What helps and what hurts a small binder on an ACT domain protein

The target is an ACT domain-containing protein from Candidatus Bathyarchaeota archaeon, possibly just one domain of it. ACT domains are small folds, often found in proteins regulated by amino acids.

Target sequence: MITAVKRARVTYTPKTEYQKIVAESRITLRTDVAKISIEKTRRSLEKARLISADFPEAFFQVLEGASTLTLITDEGIFDEVRSIFKKEEILGEKRNLAALIVQSPHEIVDTPGCIVAFYNPISRAHINIEETVSCFTETIIVLRMEDAAKAFSILSDLIFRMRKDLH

The binder is a minibinder of 82 residues, and this is where it started.

Starting design: FEGFRVVAEYINKRLKEKWYLLAAENGEYSAVLKPSGSGIVQLLNPERDLKEQIAELAEGDLTEEEAREVAELFQEAIDELN

In silico complex, binder last:
Amino acid sequence: MITAVKRARVTYTPKTEYQKIVAESRITLRTDVAKISIEKTRRSLEKARLISADFPEAFFQVLEGASTLTLITDEGIFDEVRSIFKKEEILGEKRNLAALIVQSPHEIVDTPGCIVAFYNPISRAHINIEETVSCFTETIIVLRMEDAAKAFSILSDLIFRMRKDLH
Amino acid sequence: FEGFRVVAEYINKRLKEKWYLLAAENGEYSAVLKPSGSGIVQLLNPERDLKEQIAELAEGDLTEEEAREVAELFQEAIDELN
């Protein structure tokens, strides 16, 4: 009666690159994050590039769009970062955010659809995503602080379920 | 922290930091919370060395001795959960 069960477990482990990538991913939640969106010009882009040098140990991300720059920073340096830009350059800002950082095995680069595995459960929970960054093997999901614990739990459950499926 | 409960804490007087070991309410996994500055929560991987994970979370702020102390303290608490 039980012999069929053994067969199923062995079959899934070697072939499922998607499940392995998710199971081996590491998640970190960084609280107390803020964002500021700036009009993109040559000058504002140059200013953004210098900020990393001024705050080498702070969380700092630059999202370069077609016409805007969005800077994602630790709350603790936000006022200093904002002061670098003229009021006229600032398109908007938001505080009380968190960044959910997913670090995945190198194989995610060549595995279509794996990034969706992290976004889907957050979206299904009706959690608003403020920004998202995908850079090589890292996925950064910026959310409201009030949603951070729930989002972290959702991804923790996902990773745990994938680990159990692989043993 | 919603969905988790605190099961251990480590106090570092040199850095003026208090770190927490969190256990998921379903009992199946643990995380470490470093609340100072911009707070950091990291899901622990039981297949990896705990001292290495603590050192990564600390981002170079802990001495070897301090990382060992945290890892020993939190490992003892994890063992008691199982």
């Amino acid at each position: 009666m039980i012999t069929a069960v053994k067969r199923a477990r062995v079959t899934y482990t070697p072939k499922t690159e998607y499940q392995k990538i998710v199971a081996e991913s590491r998640i970190t939640l960084r609280t107390d994050v803020a964002k500021i969106s700036i009009e993109k010009t040559r000058r504002s882009l140059e200013k953004a590039r210098l900020i990393s040098a001024d705050f080498p140990e702070a969380f700092f991300q630059v999202l370069e769009g077609a016409s805007t720059l969005t800077l994602i920073t630790d709350e603790g340096i936000f006022d200093e970062v904002r002061s670098i830009f003229k009021k006229e350059e600032i398109l908007g800002e938001k505080r009380n955010l968190a960044a959910l950082i997913v670090q995945s095995p190198h194989e995610i680069v060549d595995t279509p659809g794996c990034i969706v595995a992290f976004y889907n459960p957050i979206s299904r929970a009706h959690i608003n995503i403020e920004e998202t960054v995908s850079c090589f093997t890292e996925t950064i999901i910026v959310l409201r602080m009030e949603d951070a614990a729930k989002a972290f739990s959702i991804l923790s459950d996902l990773i745990f379920r994938m680990r159990k499926d692989l043993h | 922290f919603e969905g988790f409960r605190v099961v251990a804490e480590y106090i570092n007087k040199r850095l003026k930091e208090k770190w927490y070991l969190l256990a998921a309410e379903n009992g199946e996994y643990s995380a470490v919370l470093k609340p100072s500055g911009s707070g950091i929560v990291q899901l622990l991987n039981p297949e990896r060395d705990l001292k290495e994970q603590i050192a990564e979370l600390a981002e170079g702020d802990l001495t070897e001795e301090e990382a060992r102390e945290v890892a020993e303290l939190f490992q003892e608490a994890i063992d008691e959960l199982n």

The site has two parts. One is a target strand, Arg26 to Asp32, whose backbone can pair with a binder strand. The other is a helix face with greasy Ala149, Phe152, Ile159 and Phe160, along with Ser153, Ser156, Asp157 and Arg163. In the starting model, binder Gly39, Val41 and Leu43 paired with the target strand, Phe1 and Phe4 sat against Phe152, and binder Glu56 and Glu59 formed salt bridges with target Arg26 and Arg30. The structures and the direction of every binding change here were computed, and no measurement has confirmed them. Each round tried one edit on the current lead.

The first round was Gly3 to Asp. Gly3 sat in a loop near the binder's start and made only slight contact with target Ser153. If Gly3 to Asp had gone ahead, the current lead would have remained the better binder by prediction, and by a large margin. It stayed in place. The model no longer settled the variant in the site. My inference is that there was little room for a side chain where glycine has none.

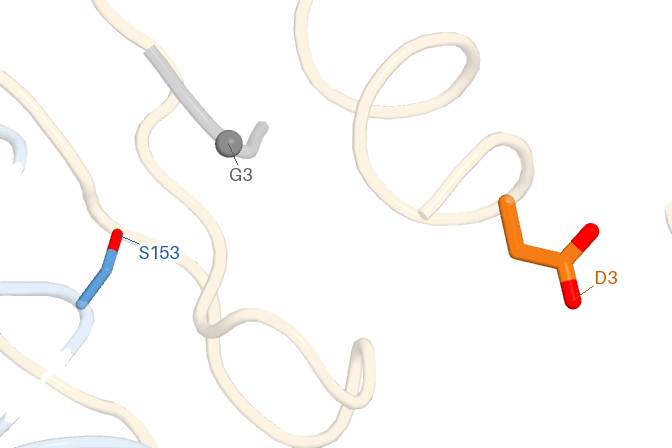
Gly3 to Asp, laid onto the earlier design's pose, with the old residue in gray, the new side chain in orange and target Ser153 in blue. Dashes in these pictures mark polar contacts in a single prediction; the text goes by what most predictions agree on, which may be fewer bonds.

Next came Gly3 to Tyr, at the same loop position beside Ser153. Looked at this one the same way. Predicted call: reduces binding, again by a lot, so the lead was unchanged. Tyr3 had no reliable placement against the target either. Asp is small and charged while Tyr is large and aromatic, so what they share is simply having a side chain, which fits the idea that space is short here.

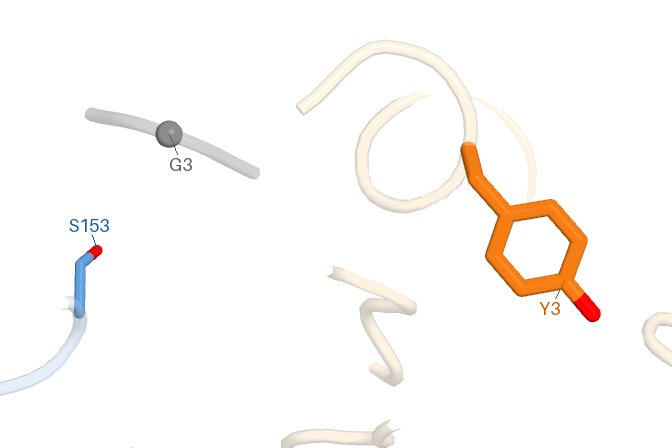
Gly3 to Tyr, laid onto the earlier design's pose, with target Ser153 drawn.

The following round was Ser38 to Lys. Ser38, in the loop just before the pairing strand, used its side chain to hydrogen-bond the backbone of target Thr31 and Asp32, and it also bonded with and rested on Asp74. All told, the Lys38 variant was predicted to bind the target no differently, and the lead was kept. The new lysine sat near Arg30, another positive charge, and the serine's bonds were gone. Those contacts would suggest a penalty, and they don't explain why none was predicted.

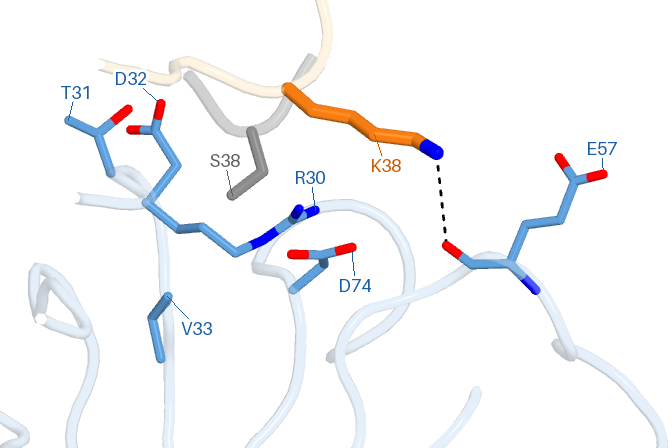
Ser38 to Lys, with target Arg30, Thr31, Asp32, Val33, Glu57 and Asp74 drawn.

Then Gly39 to Leu. Gly39 opens the binder strand that runs along the target, and its backbone hydrogen-bonded with Thr31. The way I see it, Gly39 to Leu was a loss for predicted binding, and a large one, so the lead didn't move. The model lost its firm placement of the binder. Leucine keeps a backbone that could still pair, so the likely problem is the bulk of its side chain.

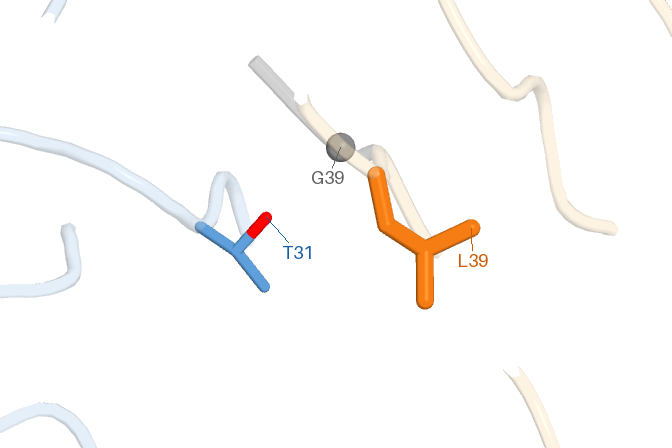
Gly39 to Leu, with target Thr31 drawn.

Leu43 to Thr was tried further along the same strand. Leu43 paired with Ile27 through its backbone, while its side chain lay against Ile27, Phe152 and Ser156. Predicted binding change for Leu43 to Thr: decrease, clear but not among the largest. The lead stayed. No dependable pose came back for Thr43. Threonine is smaller and more polar than leucine, and it branches right next to the backbone; any of these could have hurt.

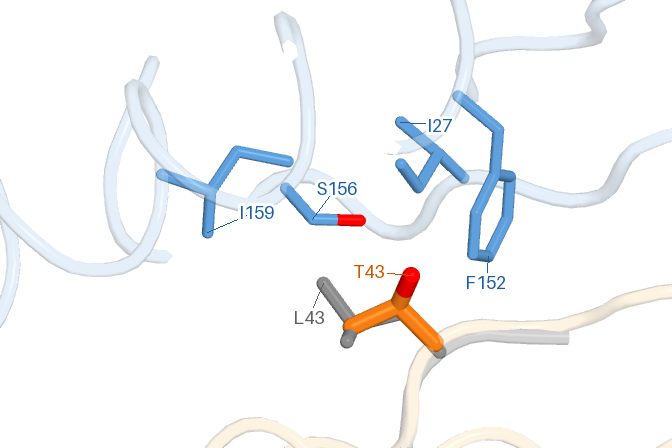
Leu43 to Thr, laid onto the earlier design's pose, with target Ile27, Phe152, Ser156 and Ile159 drawn.

Pro46 to Ala came next, in the loop after that strand, where Pro46 only grazed Arg163. It was worth a look, because it was predicted to impair binding badly despite that thin contact. The lead was retained. The variant's position on the target became uncertain. Proline stiffens a backbone and alanine doesn't, so a looser loop is a reasonable guess, though the contacts themselves don't show it.

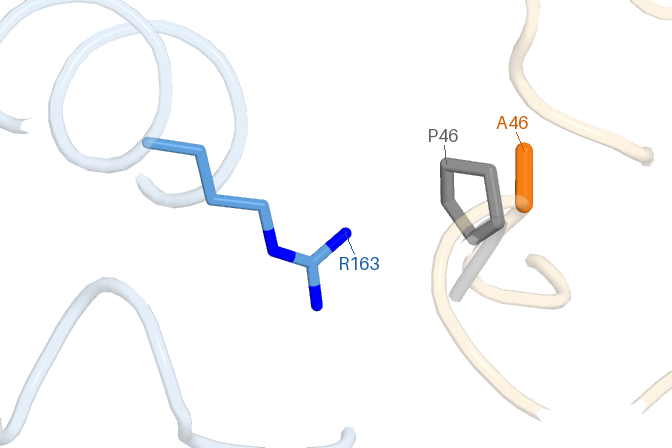
Pro46 to Ala, laid onto the earlier design's pose, with target Arg163 drawn.

Next up was Glu28 to Met. Glu28 sat in a loop against Phe160 on the target helix. Had Glu28 to Met gone ahead, the lead would have been left as much the better binder, according to the prediction, so it was kept. The model could not place Met28 with any certainty. A methionine can also rest on a phenylalanine, so the old contact doesn't explain the drop. The loss of the negative charge may matter, but that is tentative.

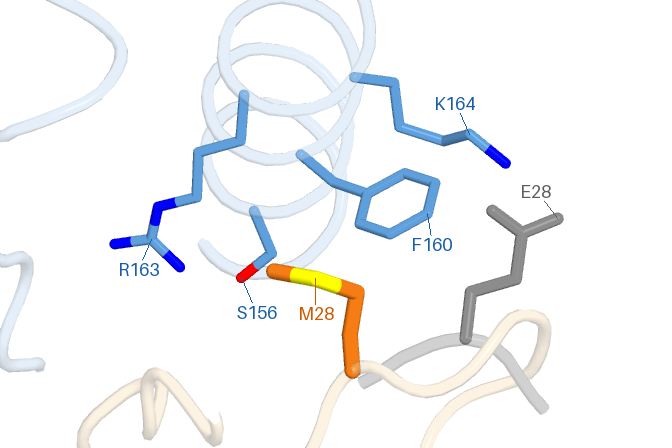
Glu28 to Met, laid onto the earlier design's pose, with target Ser156, Phe160, Arg163 and Lys164 drawn.

Phe1 to Met was tried at the binder's first residue, where Phe1 lay against Leu29, Ala149 and Phe152. Looked at it against the same lead. Predicted call: enhances binding, by a plain margin, and Met1 became part of the new lead. Met1 touched the same three target residues. The contacts don't separate the two, but methionine is greasy like phenylalanine and more flexible, so it may settle into this patch more easily.

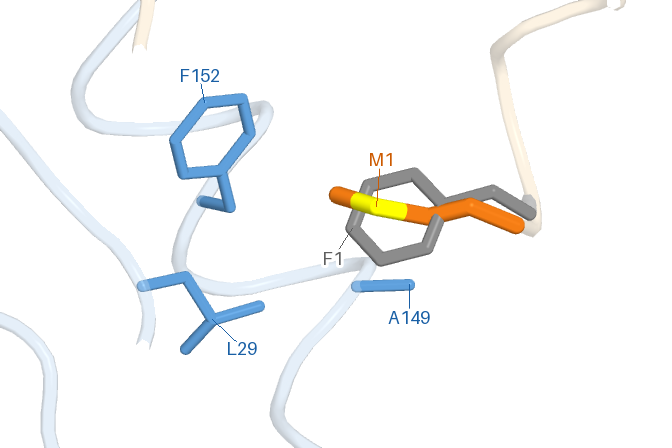
Phe1 to Met, with target Leu29, Ala149 and Phe152 drawn.

With Met1 in place, Leu43 to Ile was the next edit. In this lead, Leu43 still paired with Ile27 and lay against Ile27, Ser156 and Ile159. All told, the Ile43 variant was predicted to bind the target much more weakly, and the lead with Met1 stood. A trustworthy pose was lacking again. Isoleucine is as greasy as leucine and about the same size, so greasiness alone can't be the answer. Like threonine, it branches next to the backbone, which suggests that side-chain shape matters here.

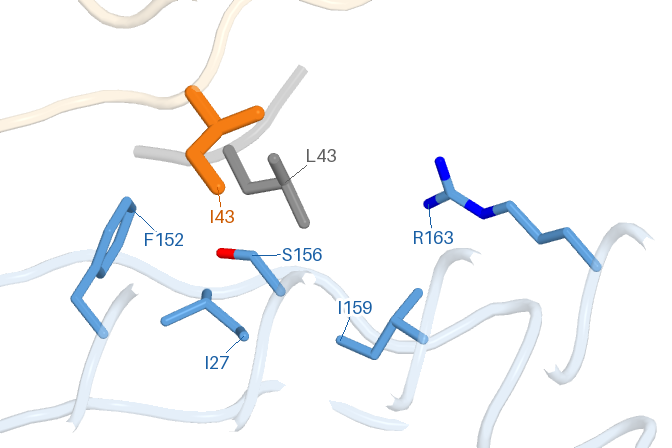
Leu43 to Ile, with target Ile27, Phe152, Ser156, Ile159 and Arg163 drawn.

Pro35 to Ser followed. Pro35 was on a binder strand and had no steady contact with the target. The way I see it, Pro35 to Ser was a gain for predicted binding, and a large one, so Ser35 joined Met1 in the lead. Ser35 didn't touch the target either. Elsewhere, binder Asn26 picked up a hydrogen bond to Asp157, while Ser38 gave up its side-chain bonds to Thr31 and Asp74 and rested on Asp32. Proline can't offer a backbone hydrogen bond as serine can, so the binder's own fold may have benefited.

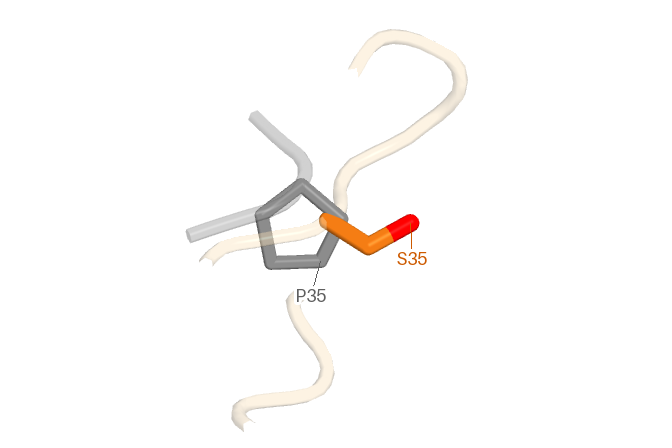
Pro35 to Ser, at a position with no target residue close enough to be drawn.

Phe4 to His was tried on that lead. Phe4 sat on the binder's first strand, against target Phe152. Predicted binding change for Phe4 to His: decrease, a large one. The lead held. His4 had no secure pose. Histidine is aromatic too, but smaller and more polar, so it probably suits greasy Phe152 less well.

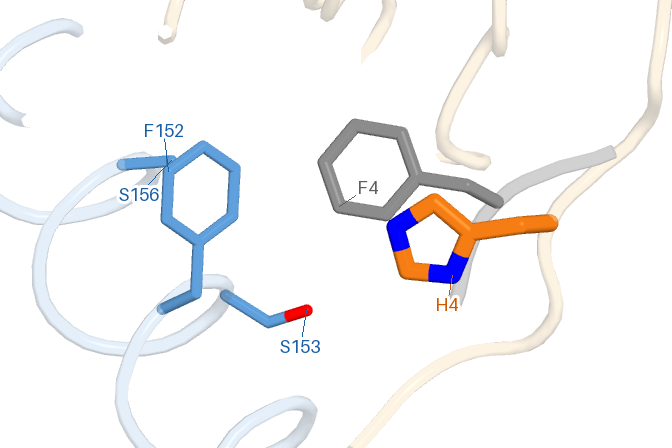
Phe4 to His, laid onto the earlier design's pose, with target Phe152, Ser153 and Ser156 drawn.

Ser30 to Ala was next, on a binder strand with no steady target contact. It was worth a look, because it was predicted to impair binding heavily, and the lead went on unchanged. Ala30 did gain contact with Phe152, and Glu2 and Asn26 found new neighbors in Lys150 and Phe160. But Asn26 and Tyr29 both lost their hydrogen bonds to Asp157, and Tyr29 came away from Ser156. Losing those polar contacts probably outweighed the greasy one.

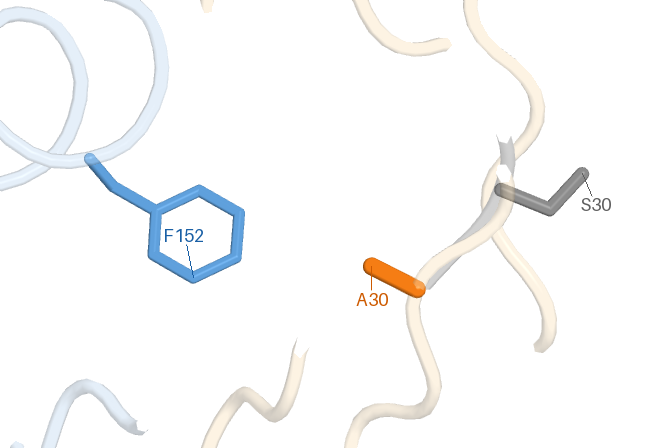
Ser30 to Ala, with target Phe152 drawn.

The strand start came up again with Gly39 to Glu, where Gly39 still paired with Thr31 through its backbone. If Gly39 to Glu had gone ahead, the lead would have been the better binder by far, on the computed result, so nothing was carried forward. The binder again had no settled position. Greasy leucine and charged glutamate failed alike, which points to side-chain size more than to polarity.

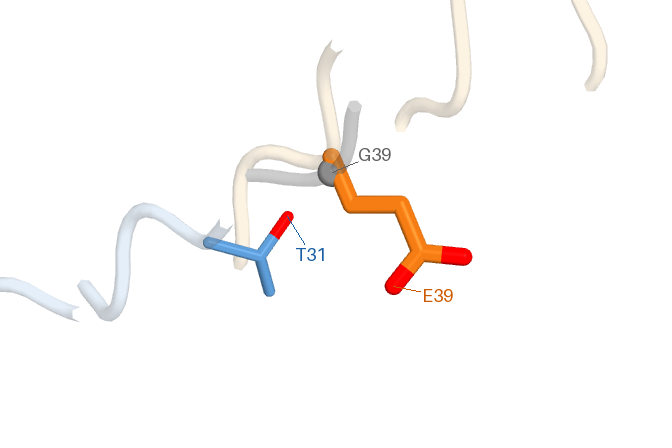
Gly39 to Glu, laid onto the earlier design's pose, with target Thr31 drawn.

Ala24 to Lys was tried on the neighboring strand, where Ala24 had no steady contact with the target. Looked at it on the lead with Met1 and Ser35. Predicted call: enhances binding, plainly though not hugely, so Lys24 was added to the lead. Lys24 came only loosely near Ser153 and Asp157, and Asn26 lost its hydrogen bond to Asp157. A positive charge near that aspartate may help, but such light contact makes this a modest inference.

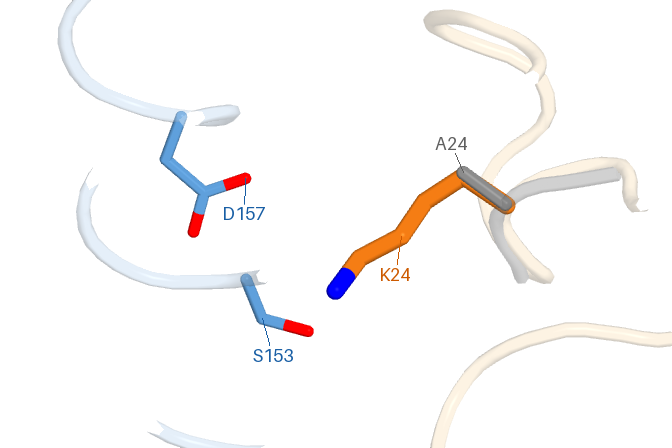
Ala24 to Lys, with target Ser153 and Asp157 drawn.

Asn45 to Asp was tried in the loop after the pairing strand, where Asn45 rested on Arg163. All told, the Asp45 variant was predicted to bind the target no differently, so Asn45 stayed. Asp45 kept its place on Arg163 and added a salt bridge, and Val41 gained contact with Leu29. Opposite charges attract, but both also give up water to meet, which may have cancelled the benefit.

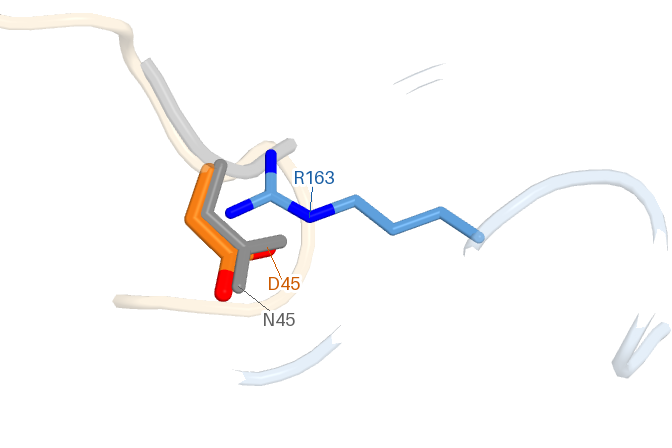
Asn45 to Asp, with target Arg163 drawn.

That was the end of the run. The best design overall was the lead carrying Met1, Lys24 and Ser35, predicted to bind far more strongly than the starting design.

Final design: MEGFRVVAEYINKRLKEKWYLLAKENGEYSAVLKSSGSGIVQLLNPERDLKEQIAELAEGDLTEEEAREVAELFQEAIDELN

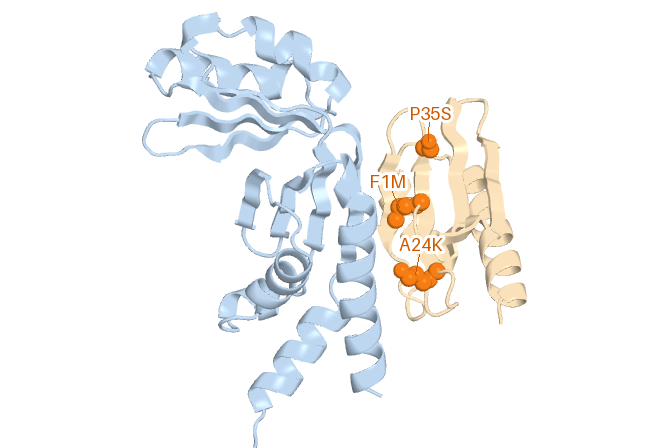
The whole final complex, with the target in pale blue, the binder in pale orange and the side chains that differ from the start as orange spheres.

So what does this target want from a binder? The predictions favor a strand that pairs with the target's Ile27, Leu29 and Thr31 through Leu43, Val41 and Gly39. Keep position 39 as glycine, since both larger side chains failed there. Keep Leu at 43, because both replacements branched next to the backbone did worse, even the equally greasy one.

Against the helix, the predictions favor a flexible, greasy Met at 1 and a fully greasy aromatic Phe at 4, both facing Phe152. Position 3 should stay glycine. Tyr29 reaches Asp157 and Phe160, and the Ser30 result suggests protecting that arrangement. Glu28 and Pro46 also look worth keeping, though their contacts don't show why. Lys at 24, near Asp157, was favored with only light contact.

Around the target's Arg26 and Arg30, Glu56 and Glu59 supply matching negative charge, although neither was varied. Positions 38 and 45 look tolerant: the one swap at each changed nothing, so a new charge there isn't a sure gain. And don't ignore residues that never touch the target, since Ser35 brought a large predicted improvement from outside the interface. What to avoid, on these predictions, is side chains at the two tight glycines, polar swaps at Phe4, and reshaping Leu43.